# Interface variants of a minibinder against a DUF86 domain-containing protein

The target is a DUF86 domain-containing protein: MKFDRDKVNKIASEILLSLGLLEDLRKLAKEDFISDPHKISSAKYSFIVAIEGIIDLCNHVIAKNSYRTPEDYADTFRVLAQVKMIDEDWANRLVQMARFRNRLVHIYWEVDNDELYRIMHSHLQDIRDFLKKFGEILRK

The starting binder: SLEARHALADRLMDMYIETFRAFIKEAEDAAAAGGPSPSSAKRLKELQKELKILMDALYEALFGWDQ

This is the structural model for those sequences.
Amino acid sequence: MKFDRDKVNKIASEILLSLGLLEDLRKLAKEDFISDPHKISSAKYSFIVAIEGIIDLCNHVIAKNSYRTPEDYADTFRVLAQVKMIDEDWANRLVQMARFRNRLVHIYWEVDNDELYRIMHSHLQDIRDFLKKFGEILRK
Amino acid sequence: SLEARHALADRLMDMYIETFRAFIKEAEDAAAAGGPSPSSAKRLKELQKELKILMDALYEALFGWDQ
Repeated sequence: MKFDRDKVNKIASEILLSLGLLEDLRKLAKEDFISDPHKISSAKYSFIVAIEGIIDLCNHVIAKNSYRTPEDYADTFRVLAQVKMIDEDWANRLVQMARFRNRLVHIYWEVDNDELYRIMHSHLQDIRDFLKKFGEILRK
Repeated sequence: SLEARHALADRLMDMYIETFRAFIKEAEDAAAAGGPSPSSAKRLKELQKELKILMDALYEALFGWDQ
């Protein structure tokens, strides 16, 4: 598997920084989080950075190994599934991350504060799981 | 084993995040004081060096062991 270590490390660092911020924010009581527009904005931004970092890592592998160029973020994960680097269940989880990121970027008001708080508690492990799974992909 | 490698990676991610939290705390304290003192500036540099060491270790845990 071809990849640039310095680029992978830089993107992984950005993902981990965003994950750490989200882990701090989810420790807040729900009322303290949803009532503070600065904490809400920080959480939304941190999710965008983390999910874009995940997509950037995948696109880096795709480009370095001359796989099919994806048409959009969701297609990024379809390319990896087509080359059998990830299974369909994992690809579907990653597609849901891309859909969430699109809501944060394009339809900012549709992600309400209660939903954001729930996602911080139910889906941060997906980011950790991705980094471990990405290590497995690079060994192939 | 893959399970042992993933456990090490989880510990390194935690250590990286903890070191990052220490860096942010030091940087926030320095900003509140109107800028870092010489000792605070030294501490910030030490934390950045630790973050690099932890990322290199995380890279080895994830990608350095193929068996």

All structures and binding outcomes here are computed predictions, not experimental measurements.

## Packing against the target's N-terminal helix

The first variant has valine in place of both Met13 and Leu62 of the binder, and its predicted binding is weaker. In the starting design, Met13 rests on target Leu16, Arg128 and Leu131, and Leu62 on target Lys132. The shorter valines may not reach these residues, but the variant cannot be placed reliably.

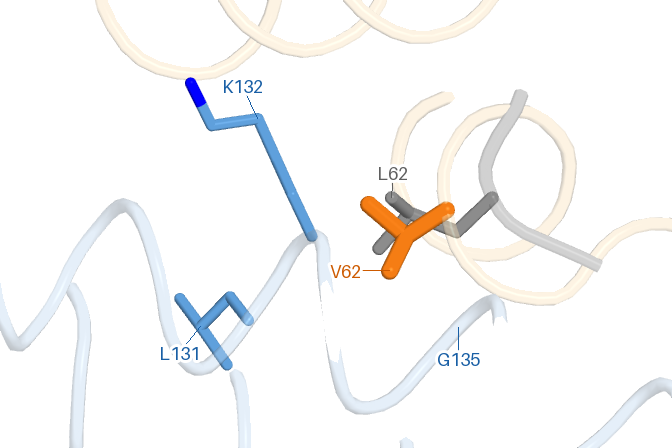
Valine (orange) in place of Leu62 (gray), overlaid on the earlier pose, with target Leu131, Lys132 and Gly135 in blue. Only one of the repeated predictions is pictured each time, with dashes for its possible hydrogen bonds; some don't hold up in repeat predictions, and the text doesn't count them.

Leucine in place of binder Tyr59 makes predicted binding much stronger. The tyrosine lies against target Phe3, Arg5 and Asn9, whereas the leucine sits on Asn9 and Ala12. A compact aliphatic side chain probably fits more closely beside the small alanine. This variant becomes the running best.

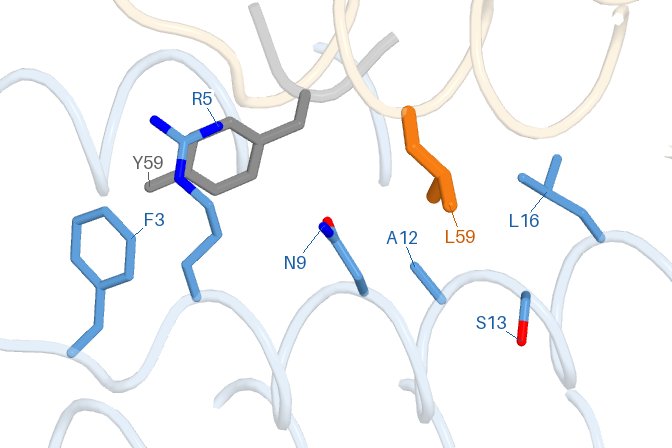
Leucine in place of Tyr59, with target Phe3, Arg5, Asn9 and Ala12.

With asparagine in place of binder Leu59 and tyrosine in place of Leu62, predicted binding is far weaker. The leucines cover target Asn9 and Ala12, and Leu131 and Lys132, respectively. Added polarity or bulk could spoil this packing, though no dependable pose emerges to show how.

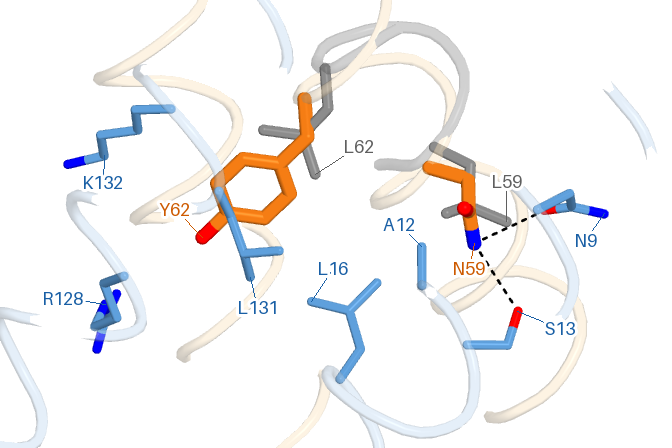
Tyrosine in place of Leu62 and asparagine in place of Leu59, with target Asn9, Ala12, Leu131 and Lys132.

## Around the target's C-terminal helix

Glutamate in place of Asp14, on the binder's first helix, gives weaker predicted binding. Both acids form a salt bridge with target Arg128, but binder Asp10 loses its backbone hydrogen bond to that arginine. The longer side chain may disturb the neighboring polar contacts.

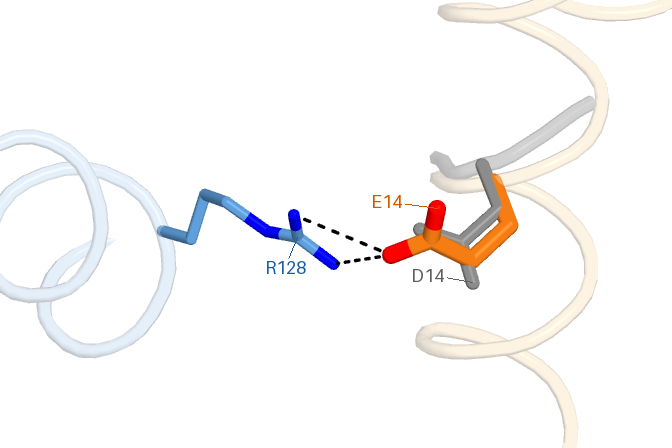
Glutamate in place of Asp14, with target Arg128.

A variant with glutamate in place of binder His6 is predicted to bind more weakly. Contact with target Lys132 persists, but the histidine's hydrogen bond to target Glu136 gives way to two closely spaced negative charges, which probably repel.

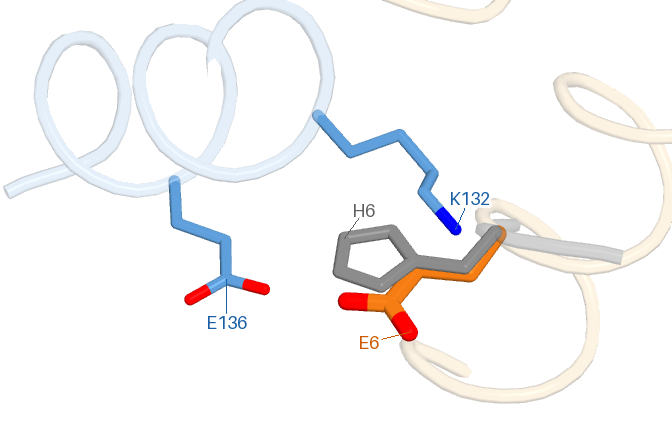
Glutamate in place of His6, with target Lys132 and Glu136.

Tryptophan in place of Phe63, at the end of the binder's second helix, leaves predicted binding much weaker. Phenylalanine occupies a nonpolar patch formed by target Val8, Ala12, Phe134, Gly135 and Leu138. Tryptophan loses Ala12 and Phe134, suggesting that its double ring is too large to seat fully.

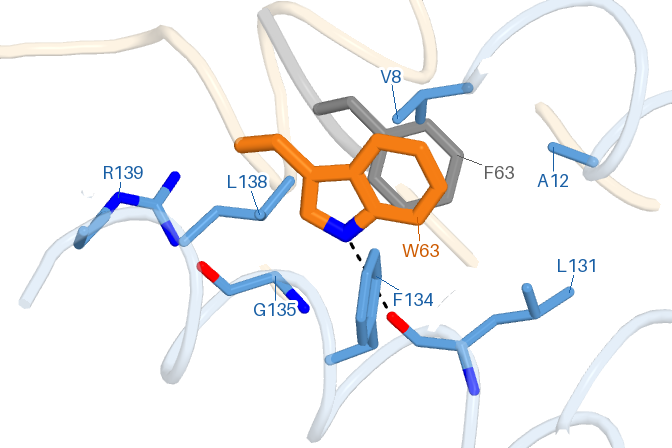
Tryptophan in place of Phe63, with target Val8, Ala12, Phe134, Gly135 and Leu138.

## Along the binder's first helix

With histidine in place of binder Ile24, predicted binding is weaker. Isoleucine only grazes target Leu21 and Asp24, while histidine forms a hydrogen bond to Asp24. Elsewhere, binder Arg5 loses a salt bridge to target Glu136 and binder Trp65 gains contacts. These mixed changes do not clearly explain the result.

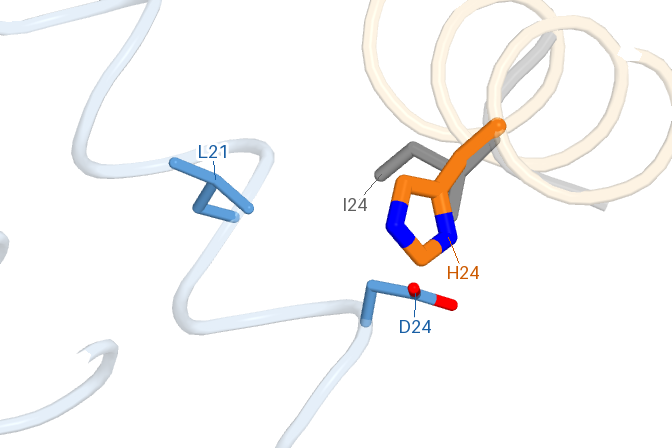
Histidine in place of Ile24, with target Leu21 and Asp24.

Leucine in place of binder Ala9 weakens predicted binding. Either residue touches target Lys132, but with leucine the hydrogen bond between binder His6 and target Glu136 disappears. The extra bulk may displace neighboring side chains.

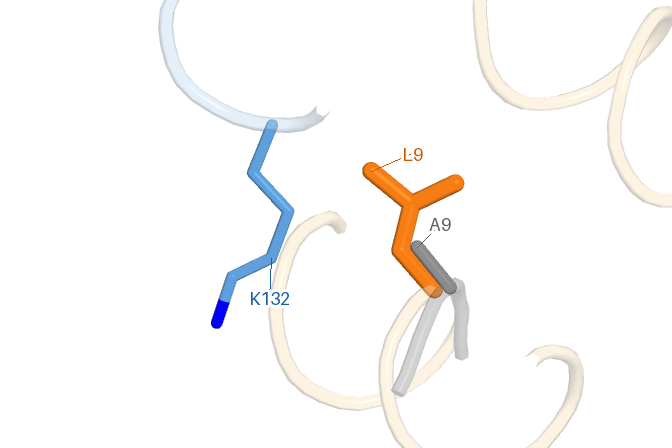
Leucine in place of Ala9, with target Lys132.

The next variant has glutamate in place of binder Asp10, phenylalanine in place of Met13 and alanine in place of Phe20, and its predicted binding is far weaker. Glu10 keeps the salt bridges to target Arg128 and Lys132 but approaches the like-charged Asp129. Phe13 retains target Leu16 and Arg128 while trading Lys132 for Leu19 and Glu23. Ala20 gives up the packing against target Leu17, Gly20 and Leu21. That loss is a plausible cause, but the swaps are not tested separately.

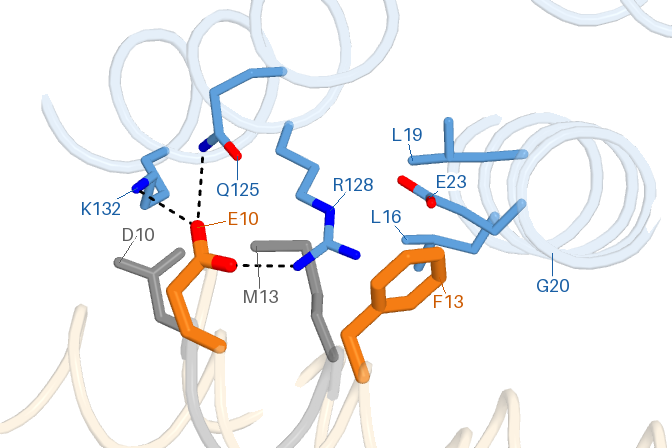
Phenylalanine in place of Met13 and glutamate in place of Asp10, with target Leu16, Leu19, Glu23, Arg128 and Lys132.

Combining leucine in place of binder Phe20, serine in place of Arg21 and serine in place of Gly64 yields stronger predicted binding. Leu20 preserves the packing against target Leu17, Gly20 and Leu21. Ser21 exchanges a salt bridge to target Asp24 for hydrogen bonds to Asp24 and Lys27, and a small neutral donor and acceptor may suit these opposite charges. In the binder's tail, Ser64 loses a backbone hydrogen bond to target Arg139. No single swap can be credited, and all three join Leu59 in the running best.

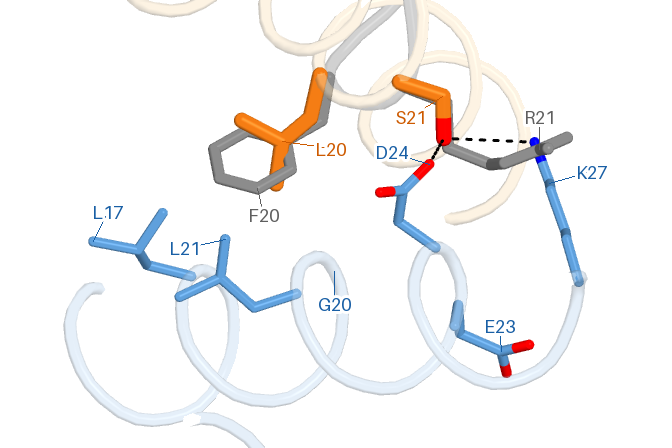
Leucine in place of Phe20 and serine in place of Arg21, with target Leu17, Gly20, Leu21, Asp24 and Lys27.

When tyrosine stands in place of both His6 and Asp10 of the binder, predicted binding is much weaker. The rings still lie against the target, and Tyr10 forms a hydrogen bond to target Asp129. This apparently cannot offset losing the hydrogen bond to target Glu136 and Asp10's salt bridges to Arg128 and Lys132.

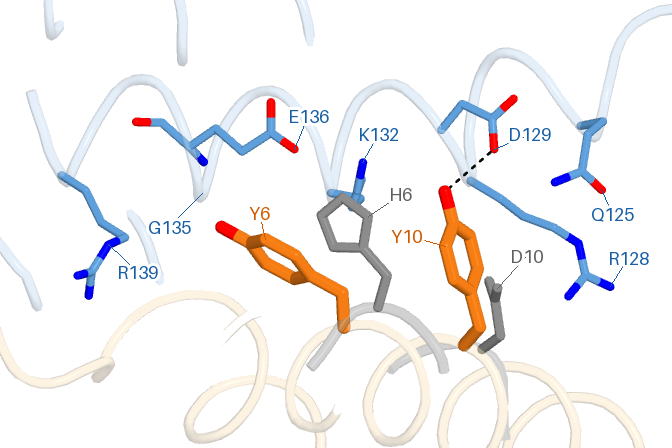
Tyrosine in place of both Asp10 and His6, with target Arg128, Asp129, Lys132 and Glu136.

## The central surface and its edges

Tyrosine in place of binder Leu58, together with lysine in place of Leu62, makes predicted binding far weaker. In the running best, Leu58 touches target Leu16, and Leu62 meets target Leu131 and Lys132. The variant's placement is uncertain, so crowding at Leu16 and repulsion from Lys132 remain conjectures.

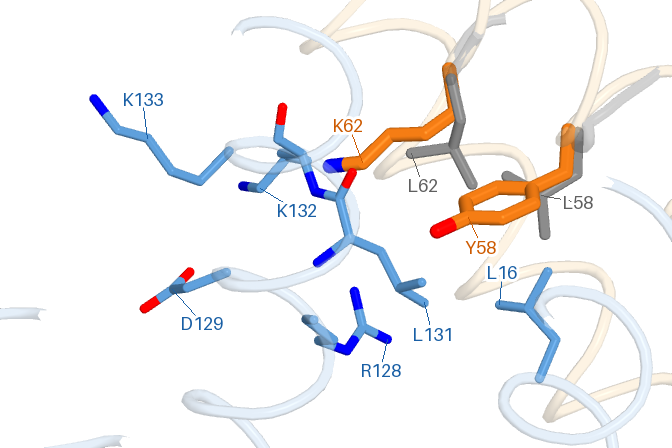
Lysine in place of Leu62 and tyrosine in place of Leu58, overlaid on the earlier pose, with target Leu16, Leu131 and Lys132.

With glycine in place of binder Leu62 as the only swap, predicted binding is much weaker. No reliable pose results. Glycine removes the side chain that covers target Leu131 and Lys132 and may also loosen the helix. Every variant that replaces Leu62 lacks a well-defined pose, and this one isolates its importance.

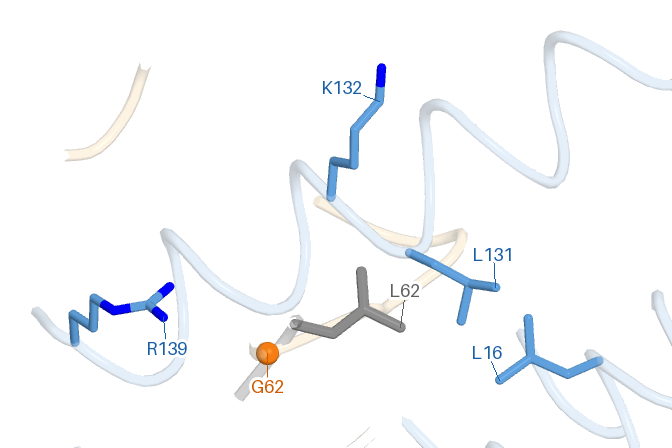
Glycine in place of Leu62, overlaid on the earlier pose, with target Leu131, Lys132 and Arg139.

A variant carrying isoleucine in place of binder Tyr16 and tyrosine in place of Ser21 has far weaker predicted binding. The swaps remove a ring that rests on target Leu17 and the serine that bonds to target Asp24 and Lys27. Either loss could matter, and the modelled complex is too uncertain to reveal new contacts.

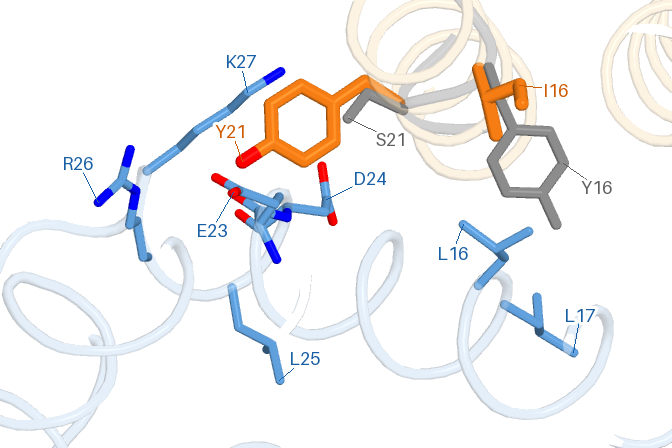
Tyrosine in place of Ser21 and isoleucine in place of Tyr16, overlaid on the earlier pose, with target Leu17, Asp24 and Lys27.

Serine in place of binder Ala61 and tyrosine in place of Phe63 leave predicted binding essentially unchanged. Residue 61 only brushes target Arg139 in either form. Tyr63 keeps the phenylalanine's nonpolar contacts and adds a hydrogen bond to the backbone of target Leu131, so the patch appears to tolerate a hydroxyl on a single ring. Neither swap is carried forward.

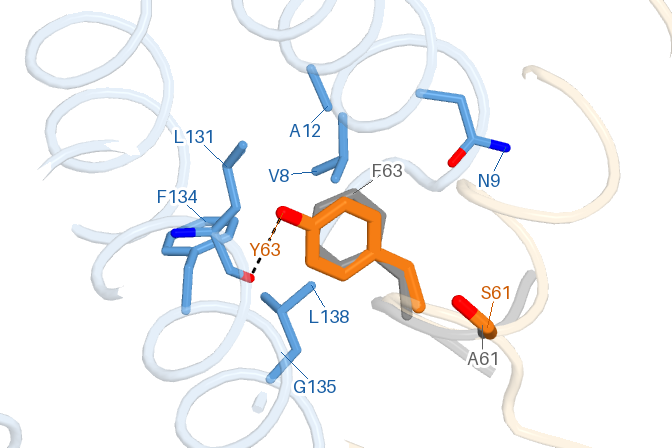
Tyrosine in place of Phe63 and serine in place of Ala61, with target Val8, Ala12, Leu131, Phe134 and Leu138.

With serine in place of binder Leu58 and glycine in place of Ser64, predicted binding is stronger. Ser58 largely withdraws from target Leu16, while binder Met13 and Tyr16 now contact it and binder Ile17 reaches target Leu19. The restored Gly64 makes only slight contact with target Arg139. A smaller residue 58 may let the first helix settle closer, although the glycine could also contribute. Both swaps enter the running best.

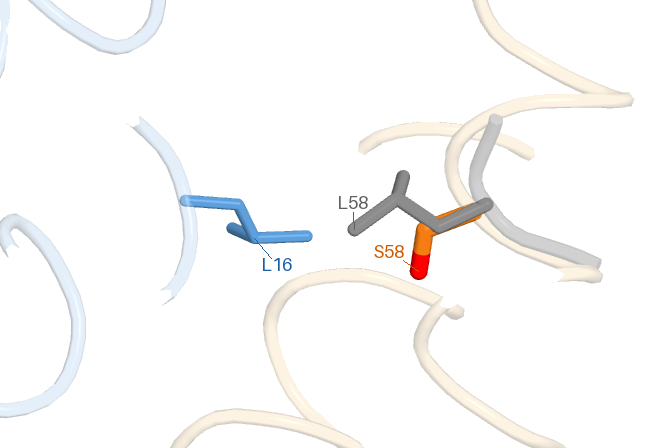
Serine in place of Leu58, with target Leu16.

## The interface as a whole

The overall best design has leucine in place of Phe20, serine in place of Arg21, serine in place of Leu58 and leucine in place of Tyr59. Its predicted binding is much stronger than the starting design's, and its interface is modelled with confidence.

Its sequence: SLEARHALADRLMDMYIETLSAFIKEAEDAAAAGGPSPSSAKRLKELQKELKILMDASLEALFGWDQ

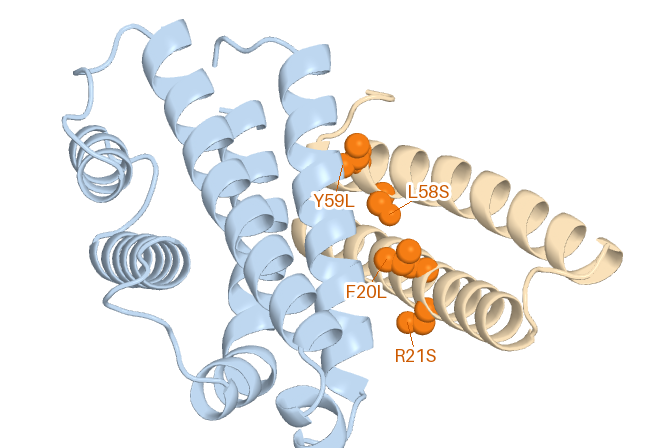
The whole complex, with the target in pale blue, the binder in pale orange and the side chains that differ from the start as orange spheres.

On the binder's second helix, the predictions favor closely fitted hydrophobic side chains: leucine at 59 beside target Ala12, leucine at 62 against target Leu131 and Lys132, and a single aromatic ring at 63. Serine at 58, paired with glycine at 64, is also favored.

On the first helix, they favor His6 facing target Glu136, and aspartates at 10 and 14 by the basic patch of target Arg128 and Lys132. Evidence from combined swaps supports keeping Met13 and Tyr16 near target Leu16, leucine at 20 over target Gly20, and serine at 21 by target Asp24 and Lys27.

The predictions disfavor replacing binder Leu62, placing an acid at 6, enlarging residues 9 or 14, and introducing histidine at 24 or tryptophan at 63. On this surface, matching size and charge appears to count for more than adding bulk or an extra hydrogen bond.